Shaping a nanobody against a UPF0102 protein

A phenylalanine on a loop sits in the middle of this site on DHU65_04185, a UPF0102 protein from Bacillota. A script tried replacements in a nanobody directed at it, each time editing the best design so far, which I call the baseline. All structures and binding effects here are computed estimates that would need confirming in the lab.

The target: MNGKEADVQKKITGRAGEKAVADYIKSRKMNVLEKNYVTPFGEIDIIAEDDDYIVFIEVKTRSGDRYGAPSEAVDKTKRKHIVDSAKYYLKVTNSTESFTRFDVAEVFSDNGSYAVNYIEDAFYL

The starting nanobody: EVQLVESGGGLVQTGDSLRLSCAASGSDEIPAASAWFRQAPGKQRELVARVYKDGSTDYADFAKVRFTISRDTAKQTVYLQMSSLRPEDTAVYYCAVVIDFATYWGQGTQVTVSS

Co-folded model of the target and the binder:
Amino acid sequence: MNGKEADVQKKITGRAGEKAVADYIKSRKMNVLEKNYVTPFGEIDIIAEDDDYIVFIEVKTRSGDRYGAPSEAVDKTKRKHIVDSAKYYLKVTNSTESFTRFDVAEVFSDNGSYAVNYIEDAFYL
Amino acid sequence: EVQLVESGGGLVQTGDSLRLSCAASGSDEIPAASAWFRQAPGKQRELVARVYKDGSTDYADFAKVRFTISRDTAKQTVYLQMSSLRPEDTAVYYCAVVIDFATYWGQGTQVTVSS
Repeated sequence: MNGKEADVQKKITGRAGEKAVADYIKSRKMNVLEKNYVTPFGEIDIIAEDDDYIVFIEVKTRSGDRYGAPSEAVDKTKRKHIVDSAKYYLKVTNSTESFTRFDVAEVFSDNGSYAVNYIEDAFYL
Repeated sequence: EVQLVESGGGLVQTGDSLRLSCAASGSDEIPAASAWFRQAPGKQRELVARVYKDGSTDYADFAKVRFTISRDTAKQTVYLQMSSLRPEDTAVYYCAVVIDFATYWGQGTQVTVSS
């Protein structure tokens, strides 16, 4: 098998990272509403809900980093695209009165397993 | 820019009352919804009460009897009247409003209820 280490890294990132976050979200008693939601303004990685919120979640794969490394803020341009996409979703679903928040899920690969560092209210409007 | 400033928190004794206030600035719109949330240490932030644009209200089960949400649209202020306070009401209380599909949050006010 050629490139075993590179192949493992590719399998660890992307879809595997998003599944790890989805499983984490369900363990926190939230329901996943959408994955990879595409809008004219960009894509939202995960949209979830609980009793009180619609939650827009950015998934950051930290495959080159160790668990516990300092988090990097979502840059201003990316935040604007996420916010605009969230408003698009809320308008399409007629969610005029819904309270919302923006979270970040950081995914680390460690010896074939995944760790999730979940940051509630990672940014505001 | 919409900004929310909470006030009225503090240290009180079991059985006391407090009135929390949330003053909004930066918008003339009546919010589609206004609410109070709370977060105790180690717990998730939870809804306490909300009031909709049409004046209808909704309360968490623990708040239905003891707490009242109200608003003064002329002052752009939302209130939470809390009575018969208990130690389990100890939390940071956050105001939130929904304007044009966007949620704005205050920085929170601490309520501590001693036994």

Numbering runs sequentially along each chain and follows no antibody scheme. At the start, the binder's A33, A35, F37, A96 and V98 gathered around that phenylalanine, target F99. Binder T103 hydrogen-bonded to target T100, and framework R45 formed a salt bridge with target D121.

With A33V in CDR1, predicted binding was weaker than for the baseline. The alanine had rested against target F99, and valine kept that contact while also reaching target E97. Its branched side chain may have been too bulky for the space.

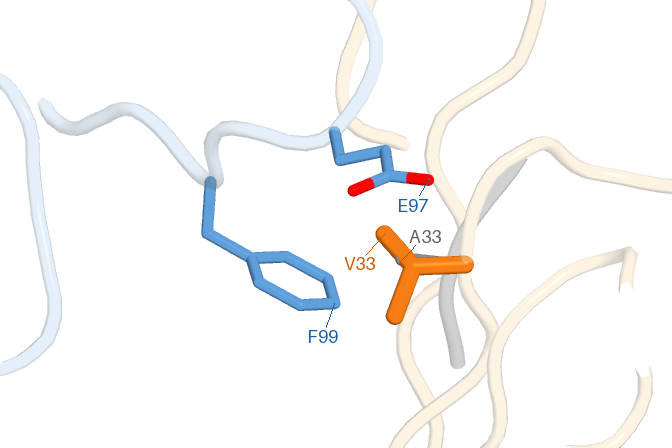
A33V beside target E97 and F99, with the old side chain gray, the new one orange and target residues blue. Only one of the repeated predictions is pictured each time, with dashes for its possible hydrogen bonds; the description keeps to bonds found in a majority of the models.

Judged against the baseline, T103M in CDR3 greatly diminished predicted binding. Threonine had nestled against target T100 and hydrogen-bonded to it, including to its backbone. With methionine, which is longer and has no hydroxyl, the complex could not be modelled reliably.

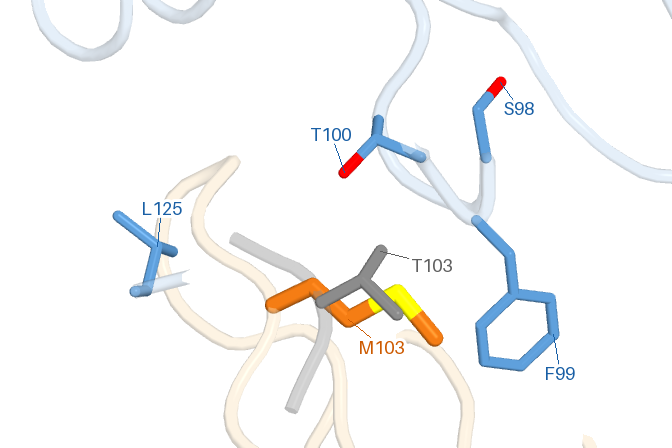
T103M near target S98, F99, T100 and L125.

When the binder took on S34T+A102G, the computed result was an improvement, and this became the baseline. Before and after, position 34 in CDR1 only grazed target F99, and position 102 in CDR3 only brushed target K87 and L125. These contacts explain little, and neither replacement can be credited alone.

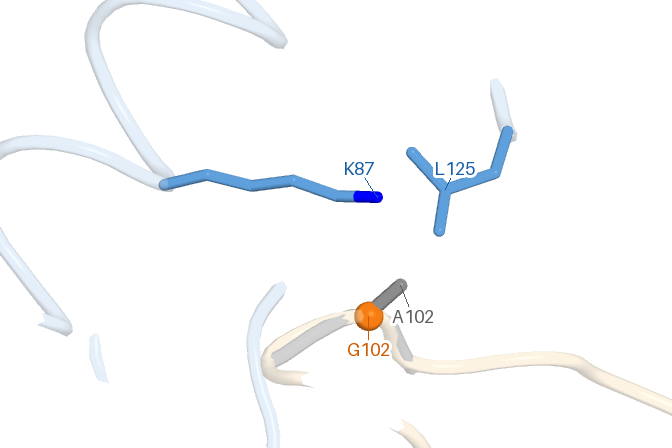
A102G with target K87 and L125.

With A32V present, the binder's modelled hold loosened. Alanine and valine both lay against target E97 at this CDR1 position, so the contacts offer no clear cause. Extra hydrophobic bulk may be a poor neighbor for a charged glutamate.

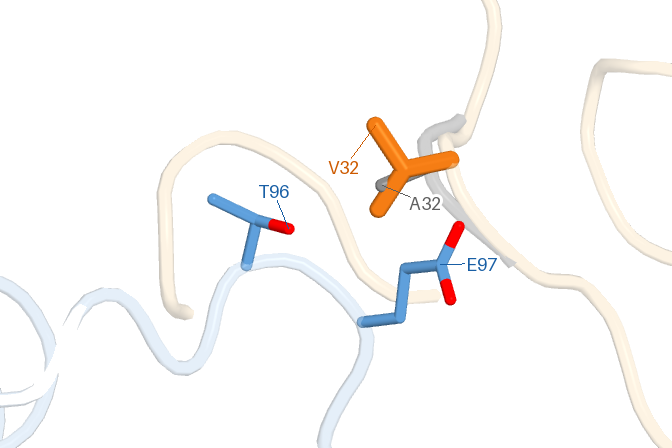
A32V next to target T96 and E97.

F101L+Y104F was a predicted impairment. In CDR3, the phenylalanine at 101 had spread across target L90, K91, S95 and T96, where a helix gives way to a loop. Leucine picked up target K87 but lost S95, while position 104 stayed against target L125 without its hydroxyl. A flat ring may cover the helix and loop better, though either replacement could have been responsible.

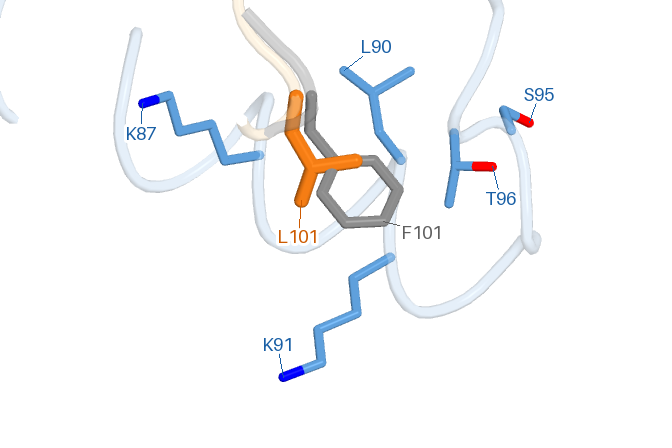
F101L among target K87, L90, K91, S95 and T96.

The T103L variant was predicted to be a far weaker binder than the baseline, and no dependable arrangement of the complex emerged. Leucine, like methionine, cannot reproduce threonine's side-chain hydrogen bonding to target T100. That suggested the spot needed a small polar group more than hydrophobic surface.

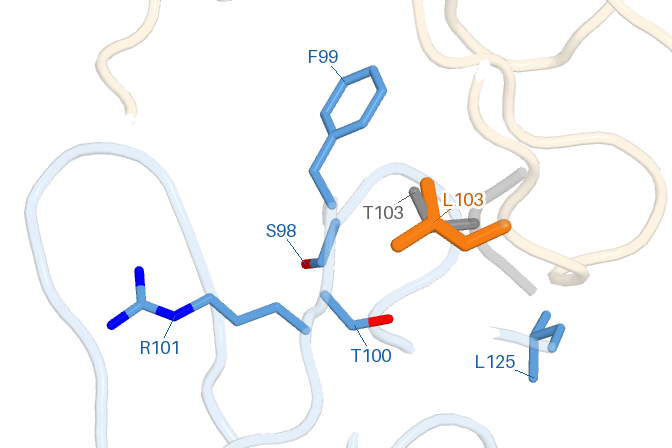
T103L overlaid on the earlier design's pose, with target S98, F99, T100, R101 and L125.

With F101L+Y104P in place, computed binding fell far below the baseline, and the binder's position became uncertain. Both replacements were shared with or sited like those in F101L+Y104F, but this time proline took the place of the ring that leaned on target L125. Proline also constrains the backbone and lacks an amide hydrogen, so it may have distorted the end of CDR3.

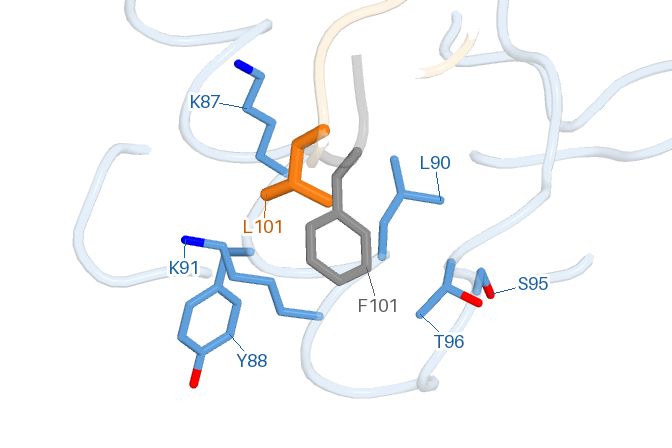
F101L overlaid on the earlier design's pose, with target K87, Y88, L90, K91, S95 and T96.

Compared with the baseline, Y52N in CDR2 improved predicted binding and was carried forward. Tyrosine had pressed against target E97, which asparagine scarcely reached, and binder V98 lost touch with E97 too. In exchange, binder R50 gained a hydrogen bond to the E97 backbone and settled against target F99. Removing the large ring perhaps let this part of the binder sit more comfortably.

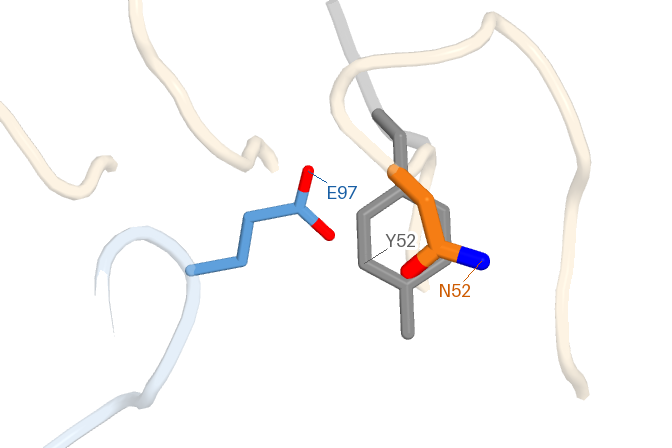
Y52N beside target E97.

Adopting T34A+Y104D brought a large loss of predicted binding. Position 34 remained at the fringe of target F99, but aspartate at 104 gave up the lasting contact with target L125. A new contact between binder T103 and F99 did not compensate. A short, charged side chain is a poor partner for leucine, which makes Y104D the likelier cause, although it was not tested alone.

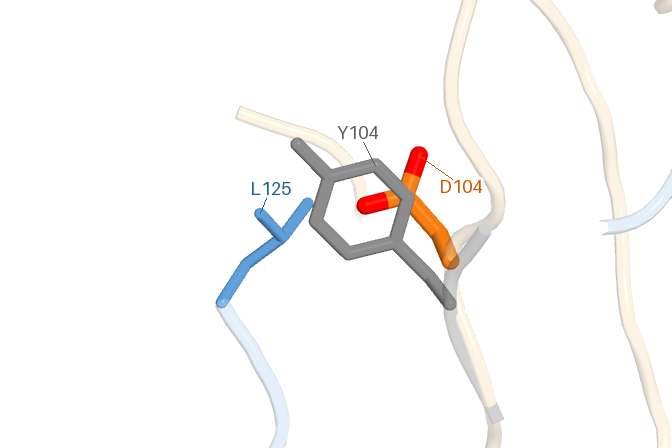
Y104D with target L125.

With R50K in CDR2, the modelled hold stayed about the same, so the baseline kept its arginine. Lysine still lay against target F99 but dropped the hydrogen bond to the backbone of target E97. That bond was apparently dispensable, with either long side chain able to cover the ring.

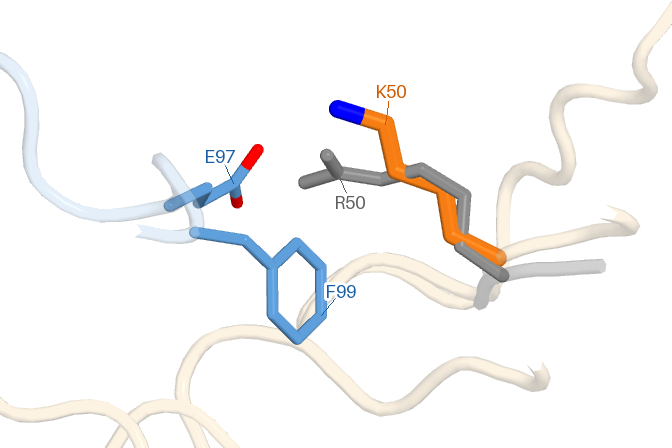
R50K near target E97 and F99.

D54S+F101Y was a predicted improvement and became the baseline. Tyrosine kept phenylalanine's contacts with target L90, K91, S95 and T96 and added K87, plausibly because a ring with a polar tip suits a patch edged by lysines. Position 54 in CDR2 had no lasting target contact in either form, but binder N52 now touched and hydrogen-bonded to target E97. Removing a negative charge from CDR2 may have helped it approach that glutamate, so the credit cannot be divided.

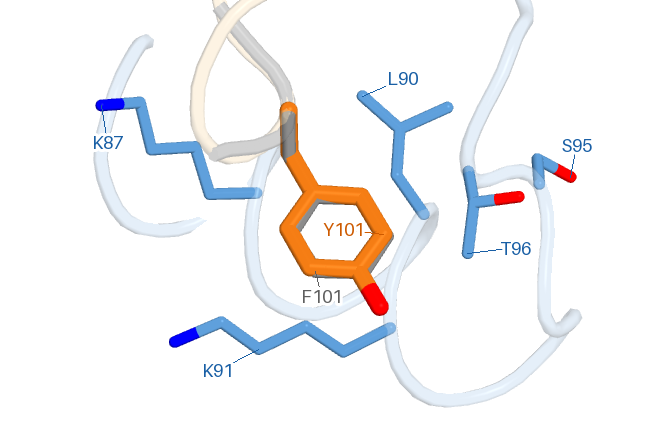
F101Y against target K87, L90, K91, S95 and T96.

The Y101H+T103K variant was a far weaker binder by prediction, with no trustworthy placement on the target. Histidine offered a smaller ring to the patch around target L90, and lysine put a long, charged chain where threonine had bonded to target T100. The earlier results at 103 suggested that lysine alone could account for much of the drop.

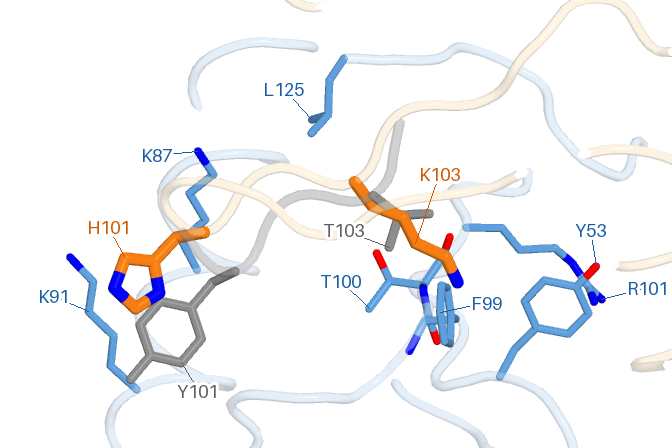
Y101H+T103K overlaid on the earlier design's pose, with target Y53, K87, K91, F99, T100, R101 and L125.

With A35R+A96R in place, predicted binding was far weaker, and again the complex could not be modelled with confidence. These alanines, in CDR1 and CDR3, had both touched target F99. Large, charged arginines probably filled the space that its ring needed.

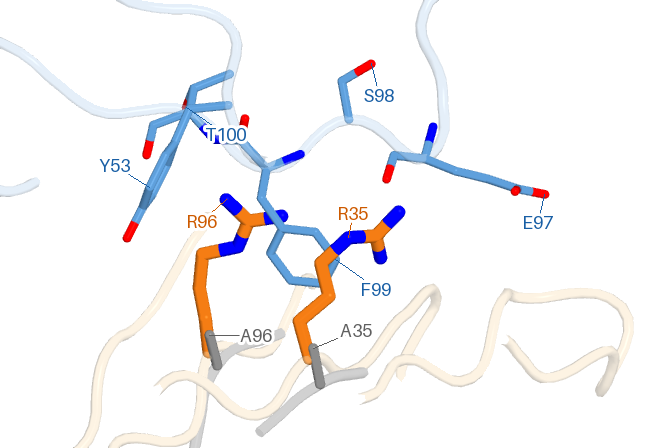
A35R+A96R overlaid on the earlier design's pose, with target Y53, E97, S98, F99 and T100.

Measured against the baseline's prediction, Y101E diminished binding. Glutamate still touched target K87, L90, K91 and T96, but formed no salt bridge with either lysine and, like leucine before it, lost S95. Binder R45 also lost a backbone hydrogen bond to target Y53. This patch seemed to value aromatic coverage over a complementary charge.

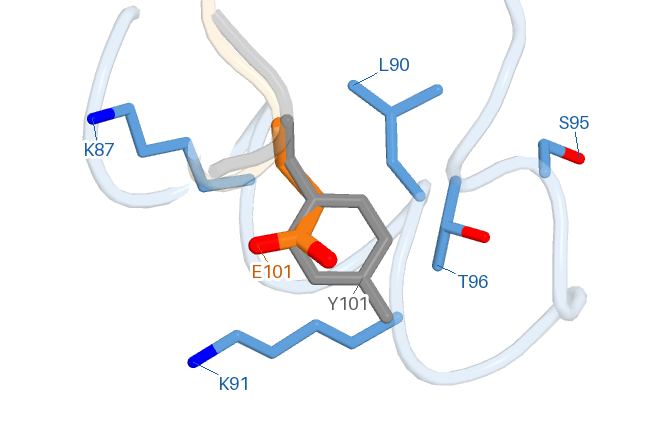
Y101E among target K87, L90, K91, S95 and T96.

When the binder took on A32N+T103R, the computed result was a large loss. Position 32 shifted from target E97 to T96. Arginine at 103 touched target L90 and T100 and bonded to the backbone of S95 and S98, but the hydrogen bonds to T100 disappeared. Farther away, binder R45 and L47 lost their backbone bonds to target Y53 and D52. Binder R50 gained a salt bridge to target D52, but binder D58 came close to that same negative charge. The binder appeared to have slid into a poorer fit, despite its new bonds.

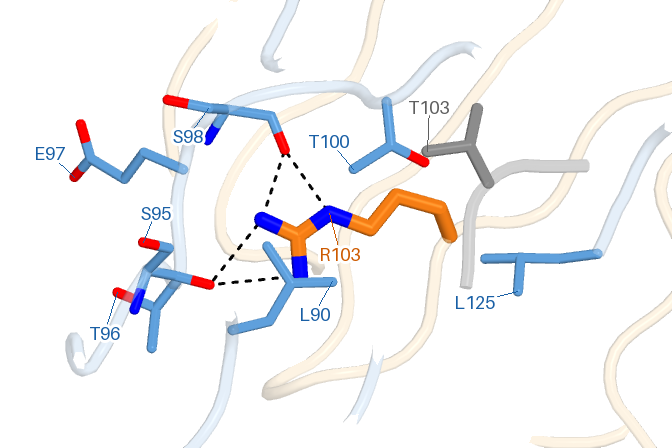
T103R with target L90, S95, T96, E97, S98, T100 and L125.

With T34D+T103H present, the predicted hold loosened sharply and no reliable complex was found. Aspartate introduced a charge at the edge of target F99, while histidine displaced the threonine bonded to target T100. Histidine can form hydrogen bonds, but its ring probably could not match threonine's compact geometry. The pair's effects could not be separated.

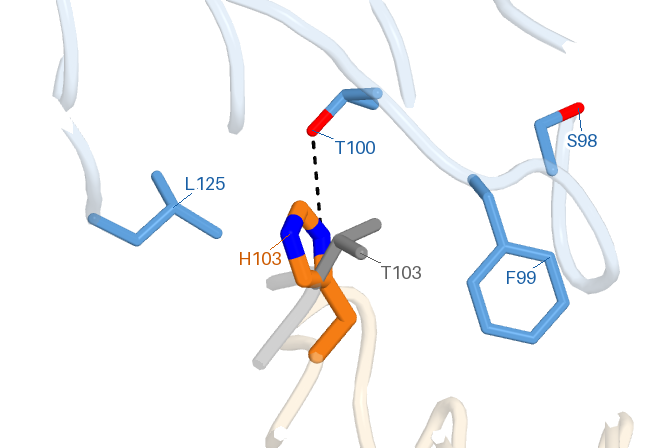
T103H near target S98, F99, T100 and L125.

The best design overall carried S34T+Y52N+D54S+F101Y+A102G. It was predicted to bind far better than the start, with a confidently modelled interface.

Its sequence: EVQLVESGGGLVQTGDSLRLSCAASGSDEIPAATAWFRQAPGKQRELVARVNKSGSTDYADFAKVRFTISRDTAKQTVYLQMSSLRPEDTAVYYCAVVIDYGTYWGQGTQVTVSS

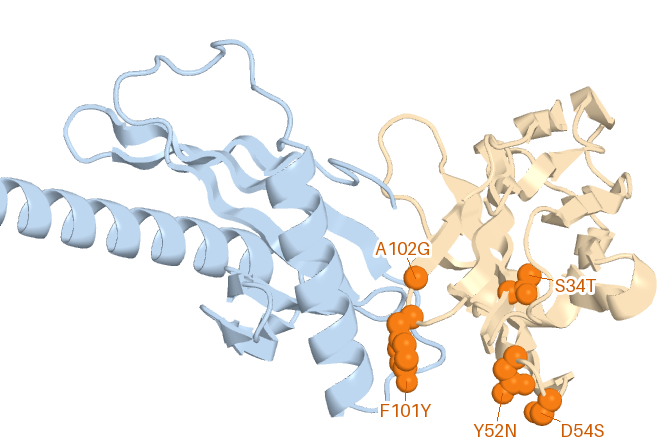
The final complex, with the target pale blue, the binder pale orange and side chains that differ from the start as orange spheres.

For this target, the predictions favor a binder that leaves room for target F99, with alanines at 33, 35 and 96, the hydrophobic F37 and V98 around them, and arginine or lysine at 50. Beside target E97, they favor alanine at 32 and asparagine over tyrosine at 52. In CDR3, they favor threonine at 103 for bonding to target T100, an aromatic ring at 101 across the helix and loop, and tyrosine at 104 against target L125. Binder framework residues Q44, R45, L47 and W105 completed the modelled interface along target D52, Y53, E120, D121 and Y124, though none was varied. The things to avoid are added bulk around target F99 and E97, leucine or glutamate at 101, probably proline or aspartate at 104, and above all a larger residue at 103, where every variant was predicted to bind far worse.